# A minibinder against a SleB domain-containing cell wall hydrolase

Target, a cell wall hydrolase SleB domain-containing protein: MLIQGAILCLAMNIYHEARGEPVKGQIAVGTVTMNRANWDVKEICPVVYAPKQFSWTSLHKHPHRHPPQHDKSWQRAQRLAQWIVEGKLADVTKGATFFHAHSARPAWRHAFQRTVVIGNHVFYASR

Starting binder, 76 residues: DIIEELIEFLRDSDEEDAVEILEMFLEYLKGDPDLREEFEEALEKEGIKFSFEDFSKDPDEMRKRLRKIIKKLKKQ

The two are predicted to dock like this:
């Protein structure tokens, strides 16, 4: 089923990028993913797994293998992804499409508008 | 059932996370009279009185009320 597969792709991105963040930060990462997908369900999986979009996809040996079902962080990621895709949670990032860890200093950040800091992430939107 | 899923998520989350998610979810619930009633009934079954007619426009007061709801839910 297309929408359930898309939810799992989004949940994978939340899990790998934000599982240690507060829930607001996990929603923010999921929302950035949706913003990059232009809220098109068909684009969610391509956005998550496209080369160089999210580094965890190239760093893991099996990037499509789901975490164990008893993993609480995985359970949370799936629930949040479902609510995000269904439009039940407001966009707290102000339309962000990029983020980096607070400790990082990527050069690209100067080309975008900083929108919000949530947890350990700094979020950015196109000008 | 979206309301049952929400209640379980709130119960399993720490207090700060639960307050944040409930606040975000209330905006969604406000737009649907059936979901409003369902949410109020679900809280009543937990012994918690809440009405959308008592919804505060002061964000700080509203967050205090949500925190009290969360604390009661977690005392089950």
């Amino acid at each position: 089923m297309l929408i359930q597969g898309a939810i799992l792709c989004l949940a994978m991105n939340i899990y790998h990028e934000a599982r240690g963040e507060p829930v607001k930060g996990q929603i923010a990462v999921g929302t950035v993913t949706m913003n990059r997908a232009n809220w098109d369900v068909k684009e969610i999986c391509p956005v998550v797994y496209a080369p160089k979009q999210f580094s965890w996809t190239s760093l893991h040996k099996h990037p499509h293998r789901h975490p164990p079902q008893h993993d609480k962080s995985w359970q949370r990621a799936q629930r949040l992804a479902q609510w995000i895709v269904e439009g039940k949670l407001a966009d707290v990032t102000k339309g962000a499409t990029f983020f980096h860890a607070h400790s990082a200093r990527p050069a690209w950040r100067h080309a975008f508008q900083r929108t919000v800091v949530i947890g350990n992430h700094v979020f950015y939107a196109s000008r | 059932d979206i309301i049952e899923e929400l209640i379980e998520f709130l119960r399993d989350s720490d207090e700060e996370d639960a307050v944040e998610i409930l606040e975000m979810f209330l905006e969604y619930l406000k737009g649907d009279p059936d979901l409003r009633e369902e949410f109020e009934e679900a809280l009543e079954k937990e012994g918690i009185k809440f009405s959308f007619e008592d919804f505060s426009k002061d964000p700080d007061e509203m967050r205090k009320r949500l925190r009290k709801i969360i604390k009661k839910l977690k005392k089950q």

The site combined helical target residues (V23, K24, I27, R76, R79, L80, W83) with loop residues (P22, G87, K88, L89, A90, V92), mixing nonpolar surface with positive charges. The binder met it with its first two helices. All structures and outcomes here were computed, with predicted complexes judged at their interface, and none was measured.

Substitutions always refer to the binder. Each mutant was built on the incumbent, the best design so far, and compared with it.

## Aromatic and acidic residues of the two helices

The first mutant carried Y28Q, replacing a helix 2 tyrosine that rested on target K88. Predicted affinity was essentially unchanged, and the starting design remained the incumbent. Glutamine also lay against K88, suggesting that this contact did not need a ring.

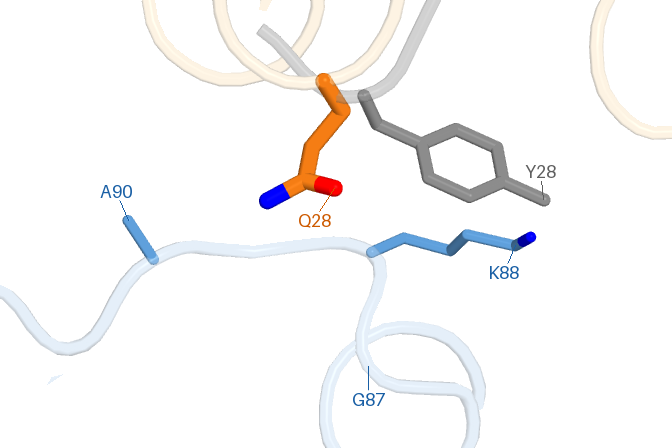
Y28Q near target G87, K88 and A90, with the old side chain gray, the new one orange and target residues blue. Dashes in these pictures mark polar contacts in a single prediction; the text counts only contacts that most of the models share.

F9R replaced the helix 1 phenylalanine that sat among target R76, R79, L80 and W83. The mutant was predicted to bind far worse, and no reliable complex emerged. Arginine probably suited this spot poorly because it removed a nonpolar ring and brought positive charge next to the target's arginines.

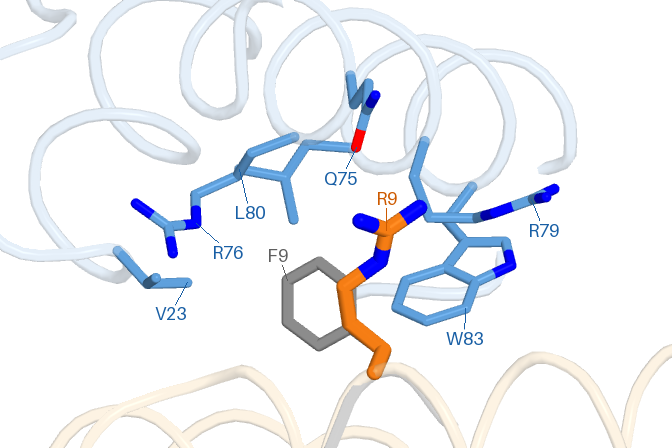
F9R, laid onto the earlier design's pose, with target R76, R79, L80 and W83.

E5Q, L6A and F25Y came together. In helix 1, E5 had leaned on target R79 and L6 had grazed W83; in helix 2, F25 had packed against target W83, K88 and L89. Predicted affinity fell sharply, and the binder's placement became uncertain. A lost charge, a smaller side chain or a hydroxyl in a nonpolar contact could each have contributed.

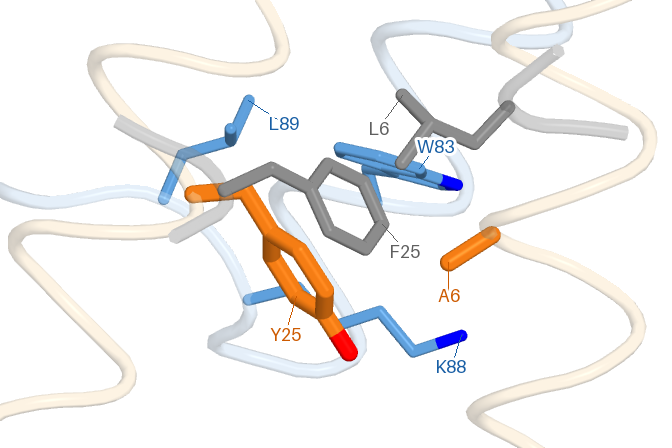
F25Y and L6A with target W83, K88 and L89.

The next mutant paired E5N, beside target R79, with D17S, at a helix 2 aspartate that touched target V23 and hydrogen-bonded to its backbone. The modelled interaction got much weaker. N5 and S17 still touched those partners, but the hydrogen bond was gone. Binder I2 left target W83, and binder E20 traded its salt bridge with target K24 for a backbone hydrogen bond. Serine may have been too short to replace aspartate, though both substitutions also removed negative charge near a basic surface.

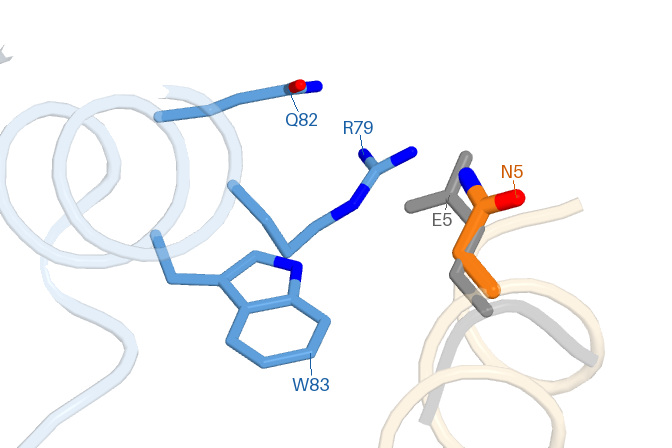
E5N with target R79, Q82 and W83.

D17S was then combined with I21L and F25L, all in helix 2. D17 had held the target's V23 backbone, I21 had touched V23 and W83, and F25 had covered W83, K88 and L89. The combination was predicted to weaken binding greatly and gave no dependable pose. Both leucines preserved nonpolar character, so altered shape or the loss of the aspartate may have been responsible.

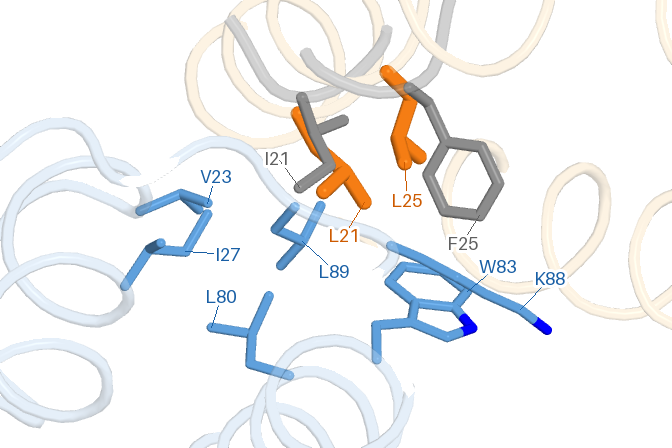
I21L and F25L with target V23, W83, K88 and L89.

E5D shortened the acid beside target R79, while A42L and K45E changed helix 3 residues with no lasting target contact. The mutant was predicted to bind about as well as the incumbent and was not adopted. D5 formed a salt bridge with R79, binder I2 lost target W83, and helix 3 stayed uninvolved. The gain and loss may have cancelled.

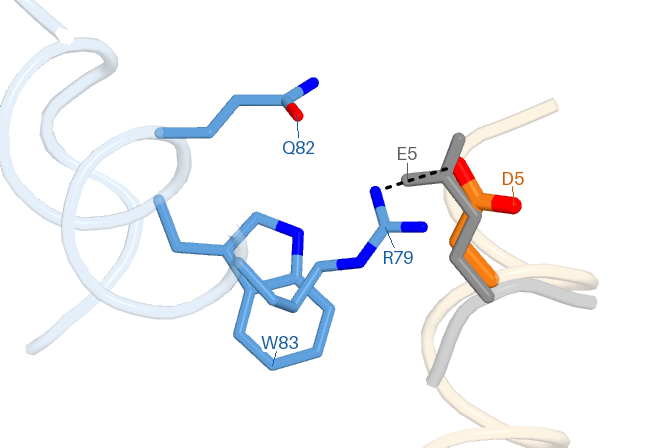
E5D beside target R79, Q82 and W83.

F9L and Y28L exchanged aromatic rings for leucines, the first against target R76, R79, L80 and W83, the second against K88. Predicted affinity dropped steeply, with no trustworthy pose. Since position 28 had tolerated glutamine, F9L was the likelier cause: leucine lacks the flat face that can lie against arginine and tryptophan.

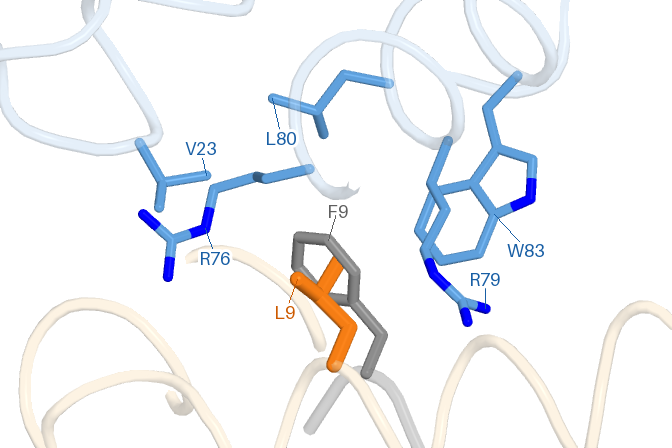
F9L among target R76, R79, L80 and W83.

F9M and F25D altered the phenylalanines flanking target W83, of which F25 also reached K88 and L89. This mutant was predicted to bind much worse and could not be placed with confidence. Flexible methionine may have filled the space poorly, and aspartate would be costly to bury against W83 and L89, but the effects could not be separated.

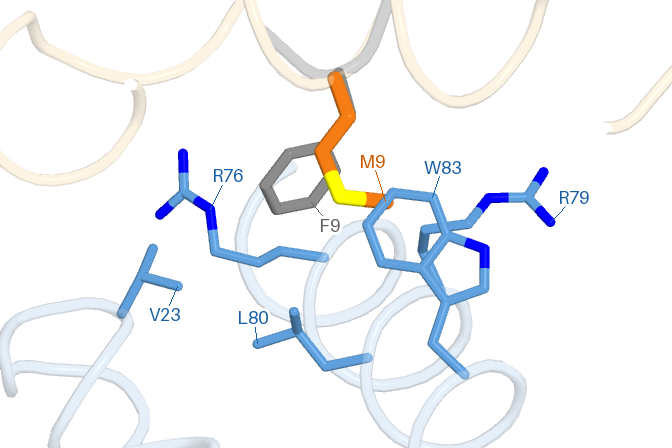
F9M, overlaid on the earlier design's pose, with target R76, R79, L80 and W83.

D17E lengthened the acid bonded to the target's V23 backbone, and E20N neutralized the one salt-bridged to target K24. The modelled interaction became far weaker, and the pose was unresolved. Glutamate kept the charge at position 17 but possibly overshot the backbone, while asparagine could not form a salt bridge.

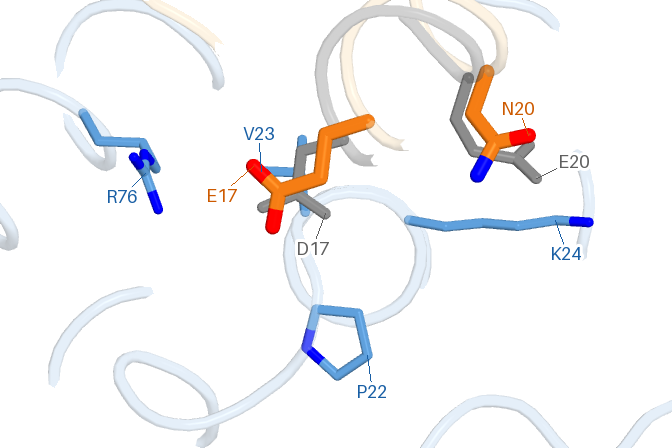
D17E and E20N with target P22, V23, K24 and R76.

E20K, F25M and Y28G ran along helix 2, where E20 had paired with target K24, F25 had met W83, K88 and L89, and Y28 had met K88. Predicted affinity fell a long way, and no convincing complex formed. Plausible causes included repulsion between lysines, the loss of the rings, and glycine loosening the helix.

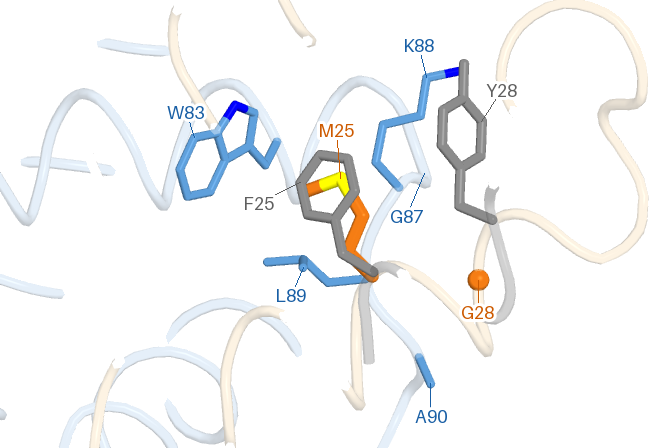
F25M and Y28G with target W83, K88 and L89.

## The ends of helix 1

E5D, next to target R79, was tried with D12L, at a residue that only brushed target R76. The pair was predicted to weaken binding, and the starting design stayed. D5 again made the salt bridge, whereas L12 had no stable contact. Because E5D had appeared in a neutral mutant, suspicion fell on D12L, which removed an acid near R76.

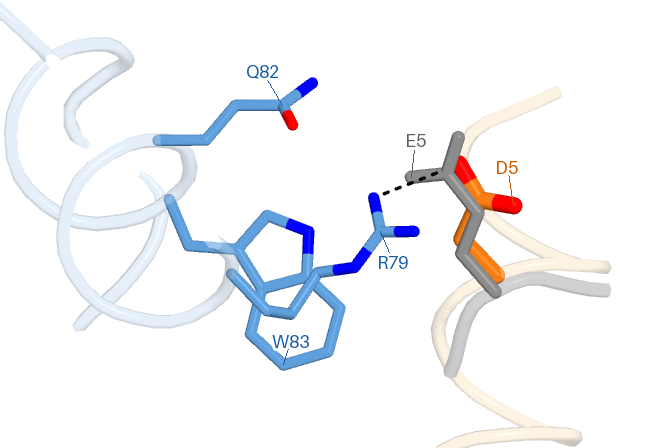
E5D facing target R79, Q82 and W83.

I2S replaced an isoleucine at the start of helix 1 that packed on target W83 and K88. Predicted affinity rose, and this mutant became the incumbent. Serine gave up the packing and hydrogen-bonded to K88. At this edge of the site, a small polar partner for the lysine apparently served better than nonpolar bulk.

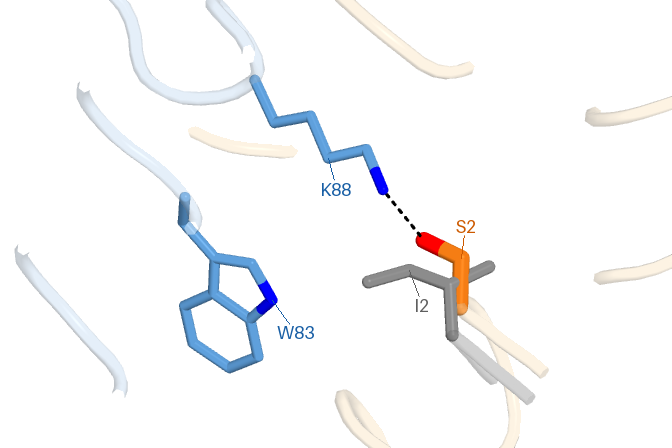
I2S with target W83 and K88.

## The middle of helix 2 and its neighbours

D17Q changed only the aspartate that hydrogen-bonded to the target's V23 backbone. The mutant was predicted to bind far worse. Glutamine touched V23 without making that bond. Binder F9 lost target L80, binder I21 shifted from target I27 to W83, and binder E20 swapped its salt bridge for a bond to the target's K24 backbone. These scattered changes suggested that the short carboxylate had helped seat the whole binder.

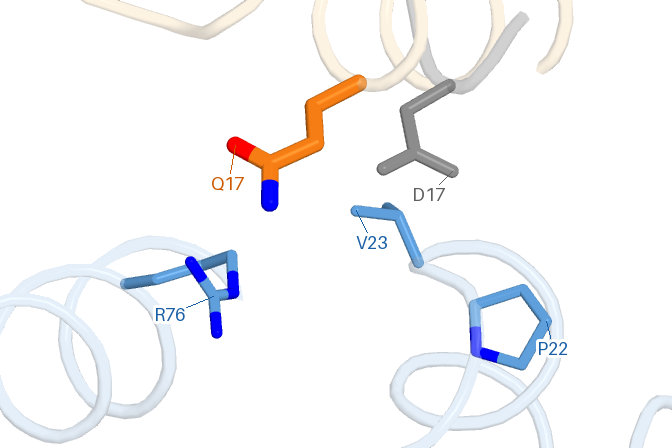
D17Q with target P22, V23 and R76.

E5D, L6I and M24V were made together. E5 had contacted target R79, L6 had skimmed W83, and M24 had reached target K24, I27 and V92. The modelled interaction got much weaker. D5 now merely grazed W83, I6 packed on it, and V24 met target I27, L89, A90 and V92. Binder E27 reached target A90, and binder E20 bonded to the backbone of target V23 and K24. However, the D17 hydrogen bond, the E20 salt bridge and F9's contact with target L80 vanished, so the binder seemed to have shifted unfavorably.

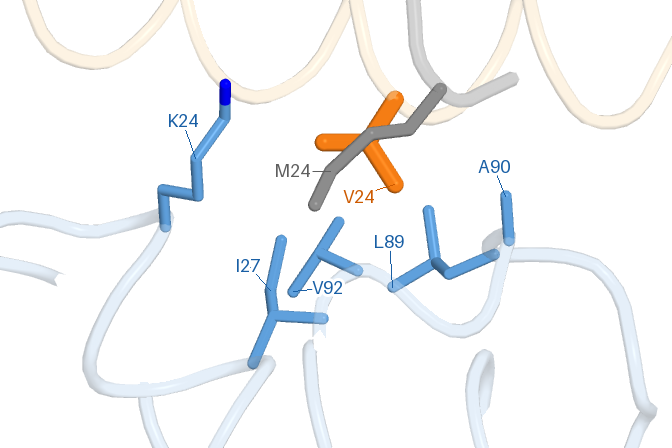
M24V with target K24, I27, L89, A90 and V92.

M24V returned with F25L, shrinking the residues that covered target K24, I27 and V92, and W83, K88 and L89, respectively. Predicted affinity again fell sharply. L25 kept the phenylalanine's partners, V24 packed as in the previous mutant, and the same D17, E20 and F9 contacts disappeared. The repeated pattern pointed to valine, perhaps too short to keep helix 2 in position, although it was never tested alone.

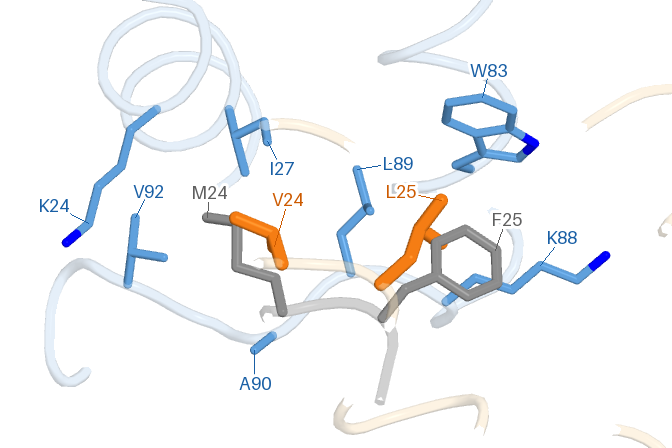
M24V and F25L with target I27, W83, K88, L89 and V92.

D1S changed the first residue, which had no steady contact, and M24I replaced the methionine against target K24, I27 and V92. The pair was predicted to strengthen binding and joined I2S in the incumbent. S1 stayed clear, while I24 packed on target L89 and V92. Binder E5 gained a hydrogen bond to target W83, F9 reached target V23, and D17 formed a salt bridge with target R76. Binder E20 lost its salt bridge, and I21 left target V23 and I27. Isoleucine, one carbon larger than valine, plausibly fitted better, though a contribution from D1S could not be excluded.

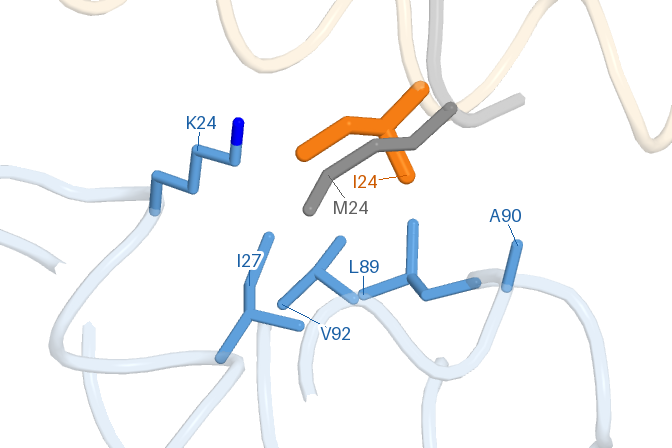
M24I with target K24, I27, L89, A90 and V92.

I21A trimmed a side chain that now lay on target W83 and L89. Predicted affinity held about level, and the incumbent kept I21. Alanine only brushed target V23. Binder I24 picked up target K24, and E5 packed on target W83 but approached the like-charged E86. F9's contact with V23 and D17's salt bridge were lost. Bulk at position 21 seemed dispensable, for reasons the contacts did not reveal.

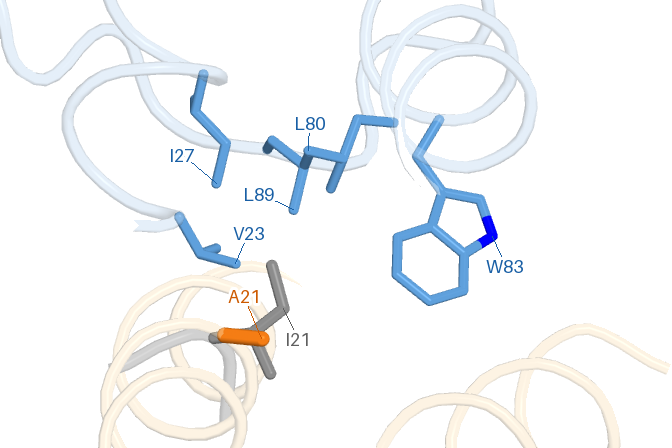
I21A with target V23, W83 and L89.

## The faces opposite target W83, R79 and K24

F9Y added a hydroxyl to the ring amid target V23, R76, R79, L80 and W83, and I21R placed a charge where isoleucine had met W83 and L89. The mutant was predicted to bind far worse, with no credible pose. Either substitution could have forced a polar group into a tight, largely nonpolar space.

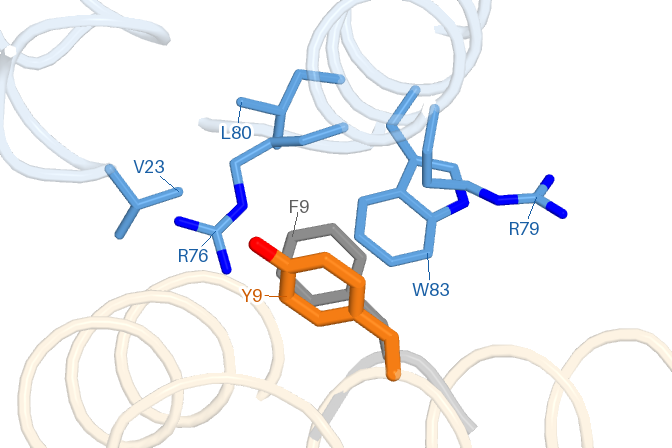
F9Y, laid onto the earlier design's pose, with target V23, R76, R79, L80 and W83.

E5D, E20D and K30Q were combined. E5 had been salt-bridged to target R79 and hydrogen-bonded to W83, E20 had lightly touched target P22, V23 and K24, and K30 had made no steady contact. The modelled interaction got stronger, and all three were kept. D5 retained the salt bridge without the hydrogen bond, D20 packed on target K24, and Q30 stayed away. Binder I21 regained target V23 and I24 added target A90, while D17 lost its bridge to R76. Shorter acids may have allowed closer packing, and the lower positive charge may have suited this basic site, but no substitution could be credited alone.

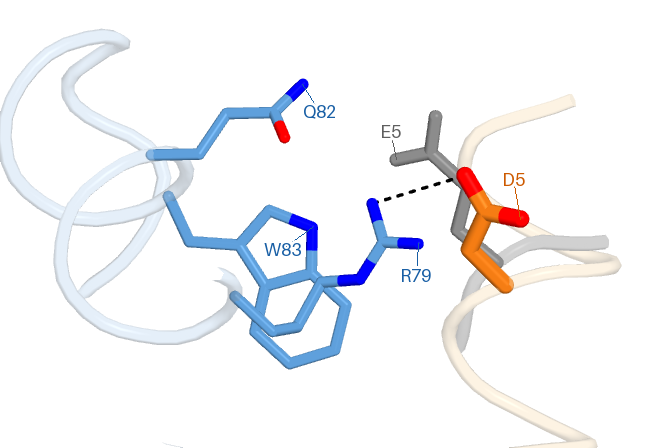
E5D against target R79, Q82 and W83.

## The complete interface

That last mutant was the best overall, carrying D1S, I2S, E5D, E20D, M24I and K30Q. It was predicted to bind far better than the starting design, with a confidently modelled interface.

Final binder: SSIEDLIEFLRDSDEEDAVDILEIFLEYLQGDPDLREEFEEALEKEGIKFSFEDFSKDPDEMRKRLRKIIKKLKKQ

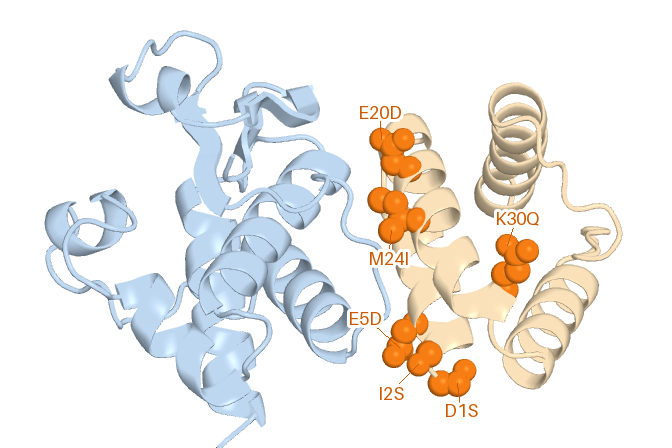
The final complex, with the target pale blue, the binder pale orange and side chains that differ from the start as orange spheres.

The predictions favored phenylalanine at binder position 9, against target R76, R79, L80 and W83, and aspartate at 17, hydrogen-bonded to the target's V23 backbone. Every mutant that changed either was predicted to bind far worse. The same held for F25, against target W83, K88 and L89, although it was never changed alone. Position 24 appeared to suit isoleucine, nonpolar and large enough to cover target L89, A90 and V92.

Around that core, the models favored serine at 2 for target K88 and were compatible with short acids at 5 and 20, facing target R79 and K24. Position 21 tolerated alanine, and 28 tolerated glutamine. The predictions argued against new positive charges facing the site, losing the phenylalanine rings, or changing the aspartate at 17 and, less certainly, against valine at 24 or leucine at 12.